# Side-chain requirements of a minibinder against LiaR

The binding site on LiaR, a transcriptional regulatory protein from Bacillota, mixes exposed hydrophobic side chains with polar groups and open stretches of backbone. A binder has to cover the nonpolar surface without leaving buried polar atoms short of hydrogen-bond partners. The variants compared here derive from a helical minibinder of 67 residues. All structures and changes in binding are computed predictions, and none has been measured.

Target sequence: MIRVVVIDDHDVVRKGIISFLQTEDDIEIAGQADSGFKGAELVIQEKPEVVLMDLIMENGNGIEATRQIMTSYPECKVIILTSYYDNEQVIPALEAGAFSYLLKTSNAQEIAEAVRKAAKDENVIEPKVANTMMNRFRTPAKKPHEDLTERELEVLLCIGDGMTNQEISEKLYIGIKTVKTHVSNILSKLEVNDRTQAAVYVHRNQLFKTAGD

Starting binder sequence: SLSRQARRVLRELSERAPRMKTFEQFMALFRELPAKPPHLSQRDNVAVVSAVMRAFRQIAAENERNQ

Predicted complex (target, then binder):
């Protein structure tokens, strides 16, 4: 009897998975939780063989829950269920000790087989997730500013110098509207909240040295 | 069956991974492997990633025990 805990903050998904797994003769539901914190504590208490863990949850995330479980109960086989195979969280979940990866679009039979394989110490990786991981392994860690166009990088460096949009417009011979568009795209691509954070990014990553060369 | 390139990557990983203590060290080692094939099949990718995940899980478990 393989004991399983299901952790997912989406009630319909969680209950659907549990309803199907309960029809399997060799699988027992040891518990369920709707948040990462509650789920990790339940797992440490119940010590299931397998955990089905949602990667992205509104009130916490599966990465932190997985890390907490692996600290206290490292024998646990954590299967990540994710809606997004090319998400930035896929690698951090691996670092936390994820055992297997499936998509939430996996059919119920595939989920049950992954549970059985995990109980036998055999991991299962969704091919699309594996492709994402391989691309990240083969490519040096790409810094967010490397997604900027040449013009966006020039604007970012001006922000790092403390220049206003007017000053940037004059220096780069582009309209104020264009500067504002570049700034907006820069903030989005760097995943920073404001101009001050963008300037900090320039200095923390030493972009003046890279750009000067 | 796995390609020659995938088998080479798996062998290098098996031999070198036990010396790694952090994910960053592991990624650096993986990037240094001479077999950076332009394309592995989807099946090859699954096999390689499976091995990477098992190796890193062992590293993480060792680090917890040695704290």
């Amino acid at each position: 009897m393989i004991r399983v805990v299901v952790i997912d903050d989406h009630d319909v998904v969680r209950k659907g998975i549990i309803s199907f797994l309960q029809t399997e003769d060799d699988i027992e539901i040891a518990g369920q939780a709707d948040s990462g914190f509650k789920g990790a504590e339940l797992v440490i208490q119940e010590k299931p063989e397998v955990v089905l863990m949602d990667l992205i949850m509104e009130n916490g995330n599966g990465i932190e829950a997985t890390r907490q479980i692996m600290t206290s109960y490292p024998e646990c086989k954590v299967i990540i269920l994710t809606s997004y195979y090319d998400n930035e969280q896929v690698i951090p979940a691996l670092e936390a000790g994820a055992f297997s990866y499936l998509l939430k679009t996996s059919n119920a039979q595939e989920i049950a087989e992954a549970v059985r394989k995990a109980a036998k110490d055999e991991n299962v990786i969704e091919p699309k997730v594996a492709n994402t991981m391989m691309n990240r392994f083969r490519t040096p860690a790409k810094k967010p500013h490397e997604d900027l166009t040449e013009r966006e990088l020039e604007v970012l460096l001006c922000i790092g110098d403390g220049m206003t949009n007017q000053e940037i417009s004059e220096k780069l011979y582009i309209g104020i509207k264009t500067v504002k568009t570049h700034v907006s795209n820069i903030l989005s691509k760097l995943e920073v909240n404001d101009r001050t954070q963008a300037a900090v990014y320039v200095h923390r990553n030493q972009l003046f040295k890279t750009a000067g060369d | 069956s796995l390609s020659r390139q995938a088998r080479r990557v798996l062998r290098e990983l098996s031999e070198r991974a036990p010396r790694m203590k952090t994910f960053e060290q592991f990624m650096a080692l993986f990037r240094e492997l001479p077999a950076k094939p332009p394309h592995l099949s989807q099946r090859d990718n699954v096999a390689v990633v499976s091995a990477v995940m098992r190796a890193f899980r062992q590293i993480a478990a060792e680090n917890e025990r040695n704290q």

Each round mutates the template, which is the best design so far. Every target residue named here is numbered 70 or higher, and lower numbers belong to the binder.

## 1. Positions 30 and 64

The binder receives valine in place of Phe30 and lysine in place of Glu64. Phe30, in helix 2, rests on target Met134 and Phe137, while Glu64, in helix 3, lies against Thr71.

Predicted binding improves greatly, and both mutations enter the template. Val30 keeps only the Phe137 contact, binder Val49 now also reaches that ring, and Lys64 adds a hydrogen bond to the Thr71 backbone. Closer packing or the new bond could be responsible, but the two mutations are not separated.

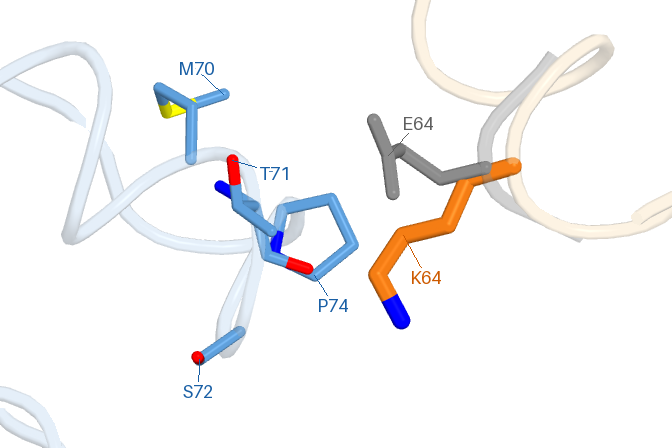
Lysine in place of Glu64 near target Thr71 and Pro74, with the old side chain gray, the new one orange and target residues blue. These views use one predicted model apiece and draw its polar contacts as dashes; the text counts only contacts that most of the models share.

## 2. Positions 37 and 49

Tryptophan goes in place of both Pro37 and Val49. The loop proline touches target Arg138, and Val49, in helix 3, sits among Ile125, Ala130, Met133, Met134 and Phe137.

The computed change in binding is a large decrease, so the template stands. The variant cannot be placed reliably on the target. An indole ring is probably too large for the enclosed space at position 49, although the loop mutation may contribute.

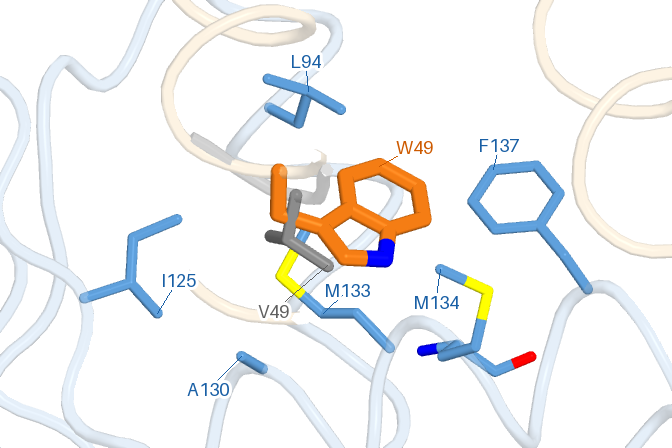
Tryptophan in place of Val49, among target Ile125, Ala130, Met133 and Met134.

## 3. Positions 31 and 40

This round puts methionine in place of Arg31 and proline in place of Leu40. Arg31, in helix 2, hydrogen-bonds to the backbone of target Thr139 and touches Pro140. Leu40, in the loop, only grazes Met134.

Per the model, the pair probably impairs recognition of LiaR severely, and it is dropped. Met31 meets Phe137 and Arg138, and Pro40 meets Arg138, but binder Val30 and Val49 lose Phe137. Proline restricts the backbone and may reshape the loop, though its effect is not isolated.

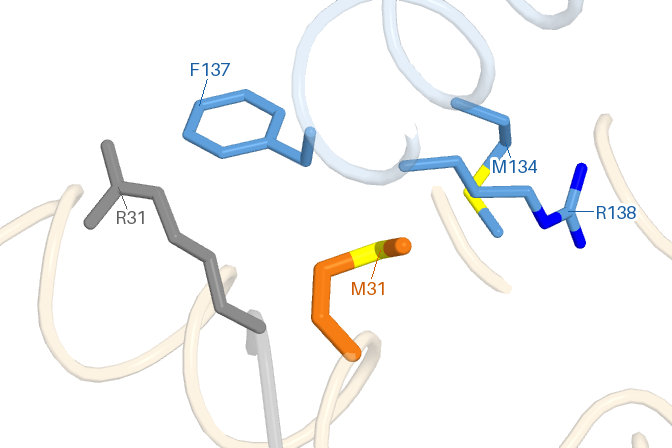
Methionine in place of Arg31 near target Phe137 and Arg138, with the old binder laid onto the new pose.

## 4. Position 64

The single mutation is alanine in place of Lys64, which lies against target Thr71 and hydrogen-bonds to its backbone.

The change seems to hurt predicted binding, and lysine stays. Ala64 scarcely reaches Met70 and Thr71. Farther away, binder Phe23 loses Ile91 and Val49 loses Phe137. In this template, a long side chain may help to seat the end of helix 3.

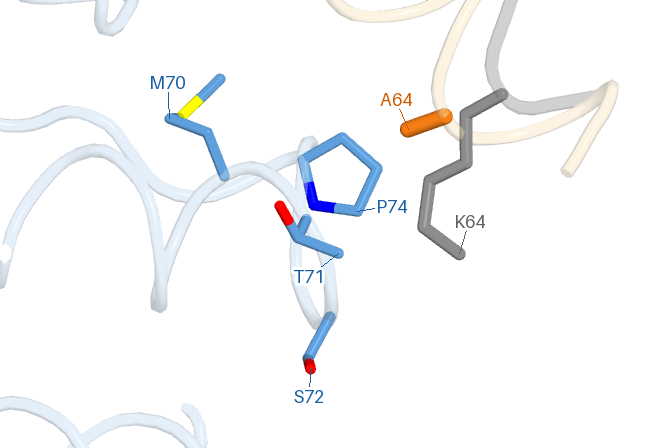
Alanine in place of Lys64, near target Met70 and Thr71.

## 5. Positions 49 and 54

Helix 3 takes glycine in place of Val49 and lysine in place of Arg54. Val49 occupies the hydrophobic patch around target Ala130, and Arg54 forms a salt bridge with Asp121 and a hydrogen bond to its backbone.

The variant is expected to fall far short of the template in binding and is set aside. No dependable bound arrangement emerges. Glycine is the likelier cause, because it removes the side chain and destabilizes helices, whereas lysine preserves the positive charge.

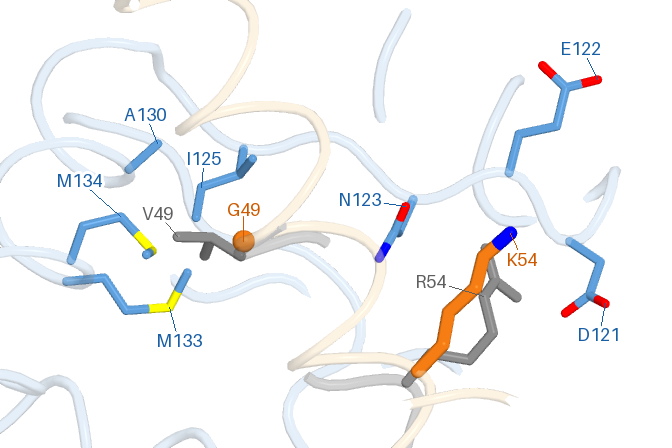
Glycine in place of Val49 and lysine in place of Arg54, with target Asp121, Ile125 and Ala130.

## 6. Positions 52 and 56

The mutations are tyrosine in place of Val52 and lysine in place of Phe56, both in helix 3. Val52 contacts target Leu94 and Phe137, and Phe56 covers Leu94 and Glu95.

Modelled binding deteriorates sharply, and neither is kept. The binder's position is too uncertain for contacts to be assigned. Tyrosine may crowd a space suited to valine, lysine may cover Leu94 poorly, or both may apply.

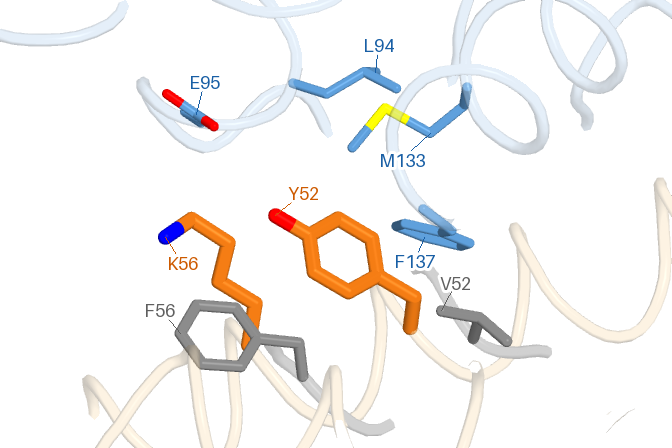
Tyrosine in place of Val52 and lysine in place of Phe56, with target Leu94, Glu95 and Phe137.

## 7. Position 34

Valine goes in place of Pro34, a helix 2 residue with no persistent target contact.

The predicted effect on binding is a large increase, and Val34 joins the template. It packs against target Met134, and its backbone hydrogen-bonds to Arg138. Binder Gln42 gains a bond to Asn131, while Val49 gives up Met134 and Phe137. Removing proline restores a backbone amide hydrogen and may let the helix settle so that valine reaches the hydrophobic surface.

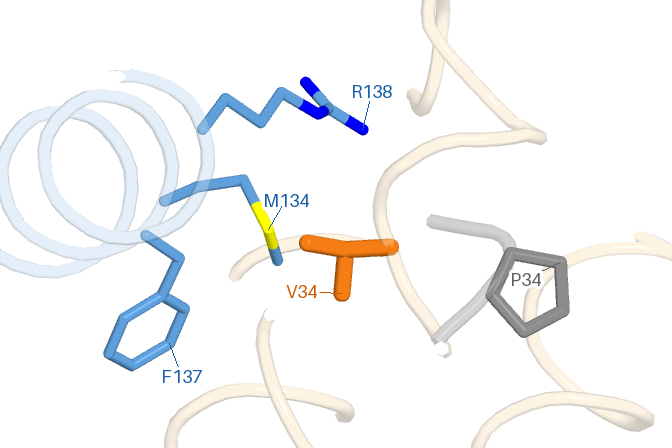
Valine in place of Pro34, with target Met134, Phe137 and Arg138.

## 8. Positions 23 and 27

Helix 2 receives isoleucine in place of Phe23 and valine in place of Met27. Phe23 spans target Ile91, Leu94 and Glu95, and Met27 lies on Phe137.

According to the model, recognition is probably much impaired, so the template is unchanged. Ile23 retains only Glu95, and Val27 leaves Phe137 and merely brushes Glu95. These shorter, beta-branched residues apparently lack the reach of the originals, though the loss cannot be divided between them.

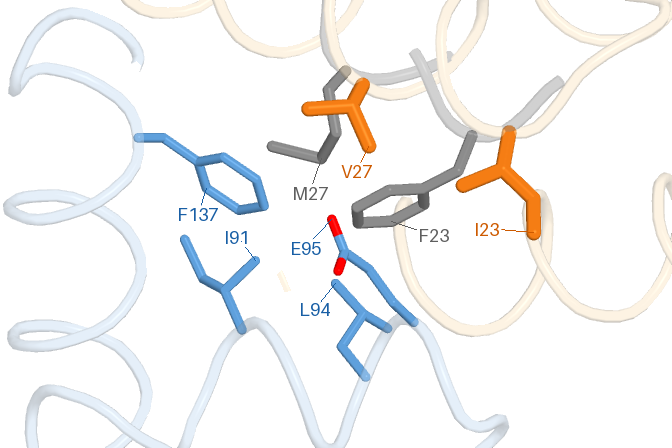
Isoleucine in place of Phe23 and valine in place of Met27, with target Ile91, Leu94, Glu95 and Phe137.

## 9. Position 56

This round tests arginine in place of Phe56, whose ring rests on target Leu94 and Glu95.

The change seems to do little to predicted binding, and Phe56 stays. Arg56 keeps both contacts and hydrogen-bonds to the Glu95 backbone. Its long chain and flat guanidinium group may stand in for the ring, which suggests that positive charge here does not by itself explain round 6.

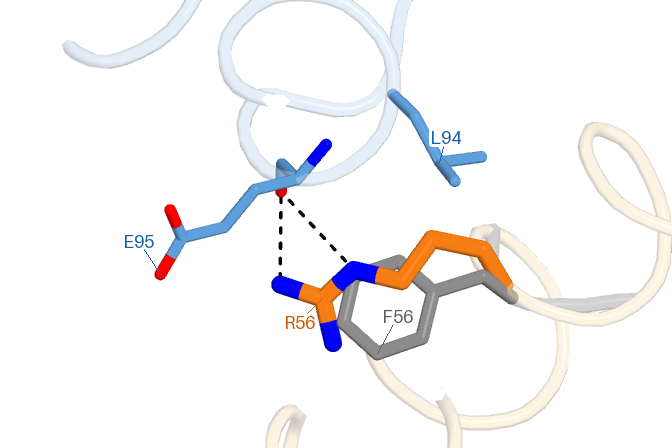
Arginine in place of Phe56, beside target Leu94 and Glu95.

## 10. Position 31

Tyrosine goes in place of Arg31, which in the current template leans on target Phe137.

The variant is expected to roughly equal the template in binding and is not adopted. Tyr31 lies along Arg138, Thr139 and Pro140, while binder Val52 loses Leu94 and Asn45 loses Ala130. One set of contacts appears to be traded for another of similar value.

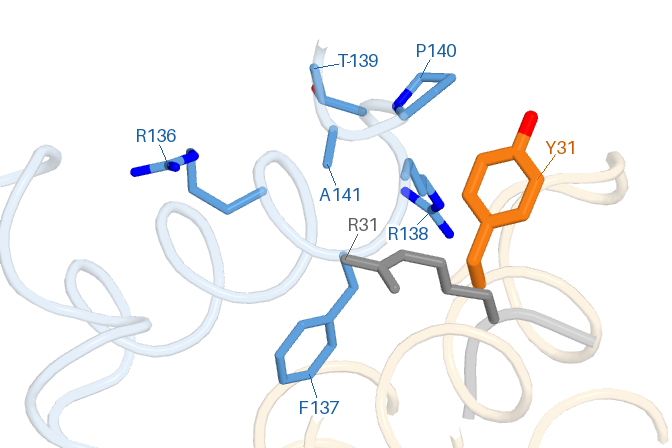
Tyrosine in place of Arg31, near target Phe137, Arg138, Thr139 and Pro140.

## 11. Position 54

The mutation is asparagine in place of Arg54, which now lies against target Asn123.

Computed binding remains comparable, and the template keeps arginine. Asn54 hydrogen-bonds to Asn123, and binder Val49 regains Met134. Neither length nor positive charge seems essential at this position.

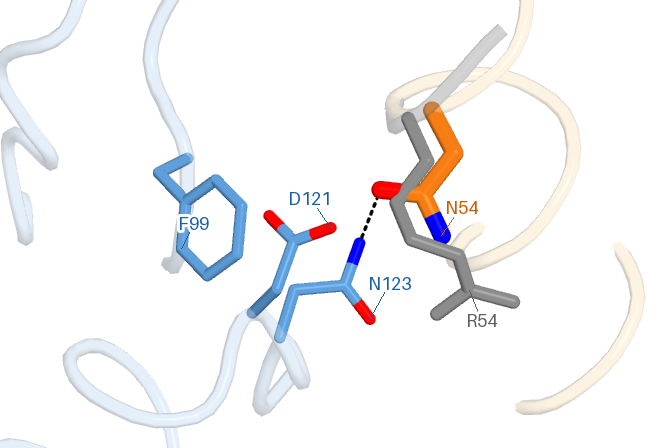
Asparagine in place of Arg54, near target Asp121 and Asn123.

## 12. Positions 42 and 64

Helix 3 takes glutamate in place of Gln42 and alanine in place of Lys64. Gln42 touches target Pro127 and hydrogen-bonds to Asn131, and Lys64 bonds to the Thr71 backbone.

The prediction registers no appreciable change in binding, and the template stands. Glu42 reproduces the glutamine's contacts, while Ala64 has no lasting contact. The same alanine is unfavorable in round 4, so either glutamate compensates or this template depends less on position 64.

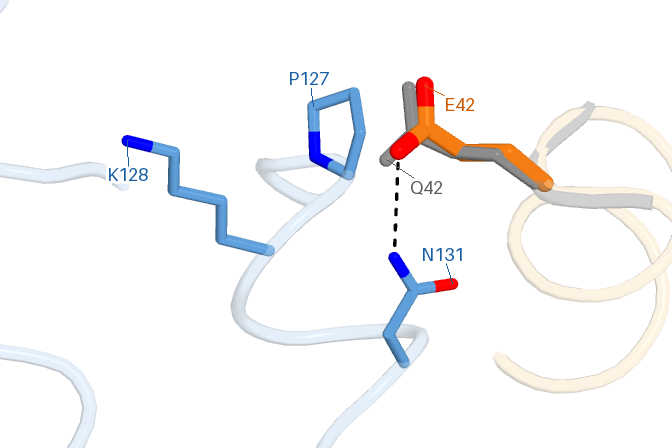
Glutamate in place of Gln42, with target Pro127, Lys128 and Asn131.

## 13. Positions 37 and 60

The binder receives alanine in place of Pro37 and leucine in place of Ala60. The Pro37 backbone hydrogen-bonds to target Arg138, and Ala60, in helix 3, makes no consistent contact.

Per the model, the pair probably enhances recognition, and both mutations are carried forward. Ala37 keeps the backbone bond, and Leu60 lightly touches Glu95, Ala96 and Gly97. Binder Val34 gains packing with Arg138, as does Leu40 with Met134. A more pliable loop or extra coverage by leucine could account for the gain, and neither is tested alone.

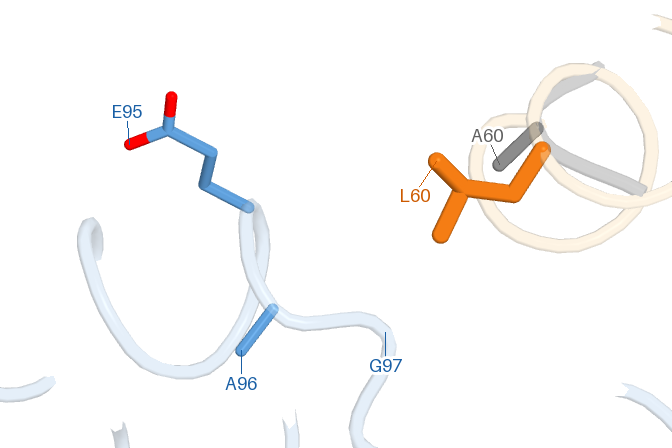
Leucine in place of Ala60, near target Glu95, Ala96 and Gly97.

## 14. Positions 38 and 42

This round places tyrosine in place of Pro38 and leucine in place of Gln42. The loop proline skims target Arg138, and Gln42 engages Pro127 and Asn131.

The changes seem to make little difference to modelled binding and are not retained. Tyr38 finds no regular partner, and Leu42 keeps Pro127 but cannot hydrogen-bond through its side chain to Asn131. That bond appears dispensable, perhaps because binder Asn45 also bonds to Asn131.

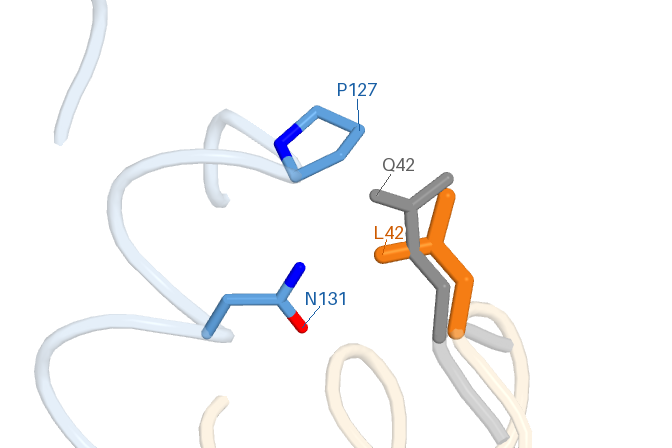
Leucine in place of Gln42, beside target Pro127 and Asn131.

## 15. Positions 49 and 64

The mutations are alanine in place of Val49 and isoleucine in place of Lys64. Val49 contacts target Ile125, Ala130 and Met133, and Lys64 bonds to the Thr71 backbone.

The variant is expected to bind about as well as the template, which is retained. Ala49 touches only Ala130, and Ile64 packs against Thr71. Unlike glycine, alanine keeps a methyl group and strongly favors a helix, which may offset the reduced packing.

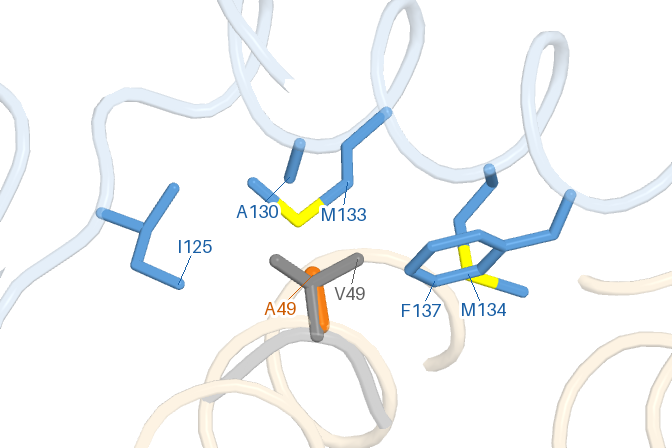
Alanine in place of Val49, among target Ile125, Ala130 and Met133.

## 16. Position 50

Glutamine goes in place of Ser50, a helix 3 residue that hydrogen-bonds to target Asn123 through both backbone and side chain.

Predicted binding remains comparable, so serine stays. Gln50 keeps the bond from its own backbone, bonds to the Asn123 backbone and lies against Asn123 and Ile125. Binder Val46 loses Ala130, which, with the cost of ordering a longer side chain, may cancel the added contact.

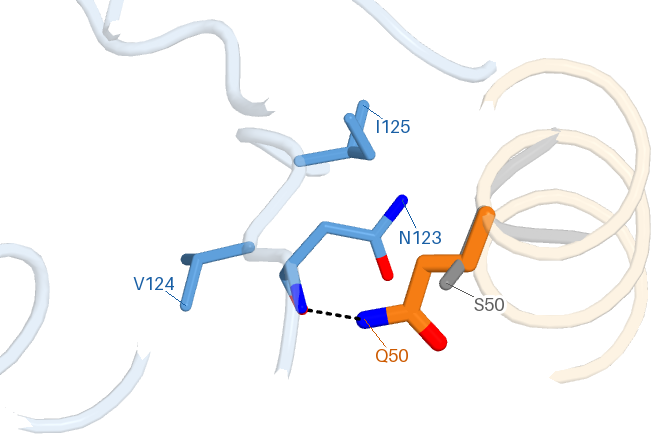
Glutamine in place of Ser50, with target Asn123, Val124 and Ile125.

## 17. Positions 40 and 54

The binder takes tyrosine in place of Leu40 and isoleucine in place of Arg54. Leu40 rests on target Met134. In this template Arg54 touches Asn123, forms a salt bridge with Asp121 and bonds to its backbone.

The computed change in binding is negligible, and neither mutation is adopted. Tyr40 keeps Met134 and Ile54 keeps Asn123, but the Asp121 interactions disappear, as does the bond from binder Val34 to Arg138. The salt bridge probably contributes little, consistent with round 11.

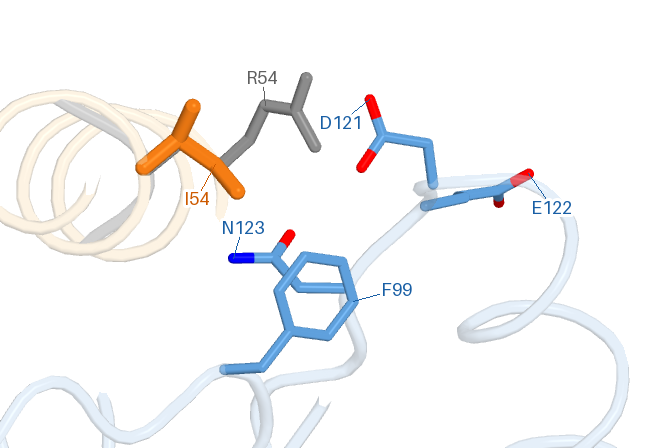
Isoleucine in place of Arg54, near target Asp121 and Asn123.

## The best design and what LiaR favors

The best design is the template from round 13, which is predicted to bind far better than the start and has a confidently modelled interface. It differs from the start by carrying Val30, Val34, Ala37, Leu60 and Lys64.

Final binder sequence: SLSRQARRVLRELSERAPRMKTFEQFMALVRELVAKAPHLSQRDNVAVVSAVMRAFRQILAENKRNQ

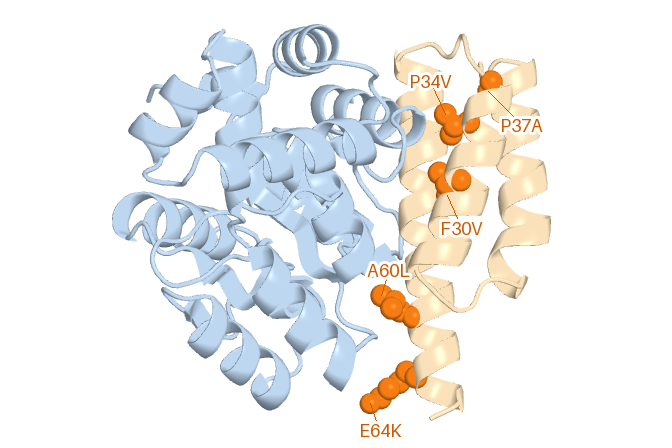
The final complex, with the target pale blue, the binder pale orange and the side chains that differ from the start as orange spheres.

The predictions favor hydrophobic coverage of target Leu94, Ile125, Met133, Met134 and Phe137. In binder helix 2, that means long or aromatic side chains at positions 23 and 27, alongside compact valines at 30 and 34. Valine in place of Pro34 is the only gain traced to a single mutation. In helix 3, they favor valine or alanine at 49 and phenylalanine or arginine at 56, with Val52 between them. Met53 and Arg57 make extensive contacts but are never varied.

The polar margins appear more permissive. Binder positions 42, 50 and 54 accept quite different side chains, and an added hydrogen bond does not reliably improve predicted binding. At 64, a side chain that reaches target Thr71 is the safer choice.

The predictions disfavor shortening Phe23 and Met27 together. They also caution against glycine or tryptophan at 49, tyrosine at 52 combined with lysine at 56, and proline at 40, although each of these appears only in a double mutant.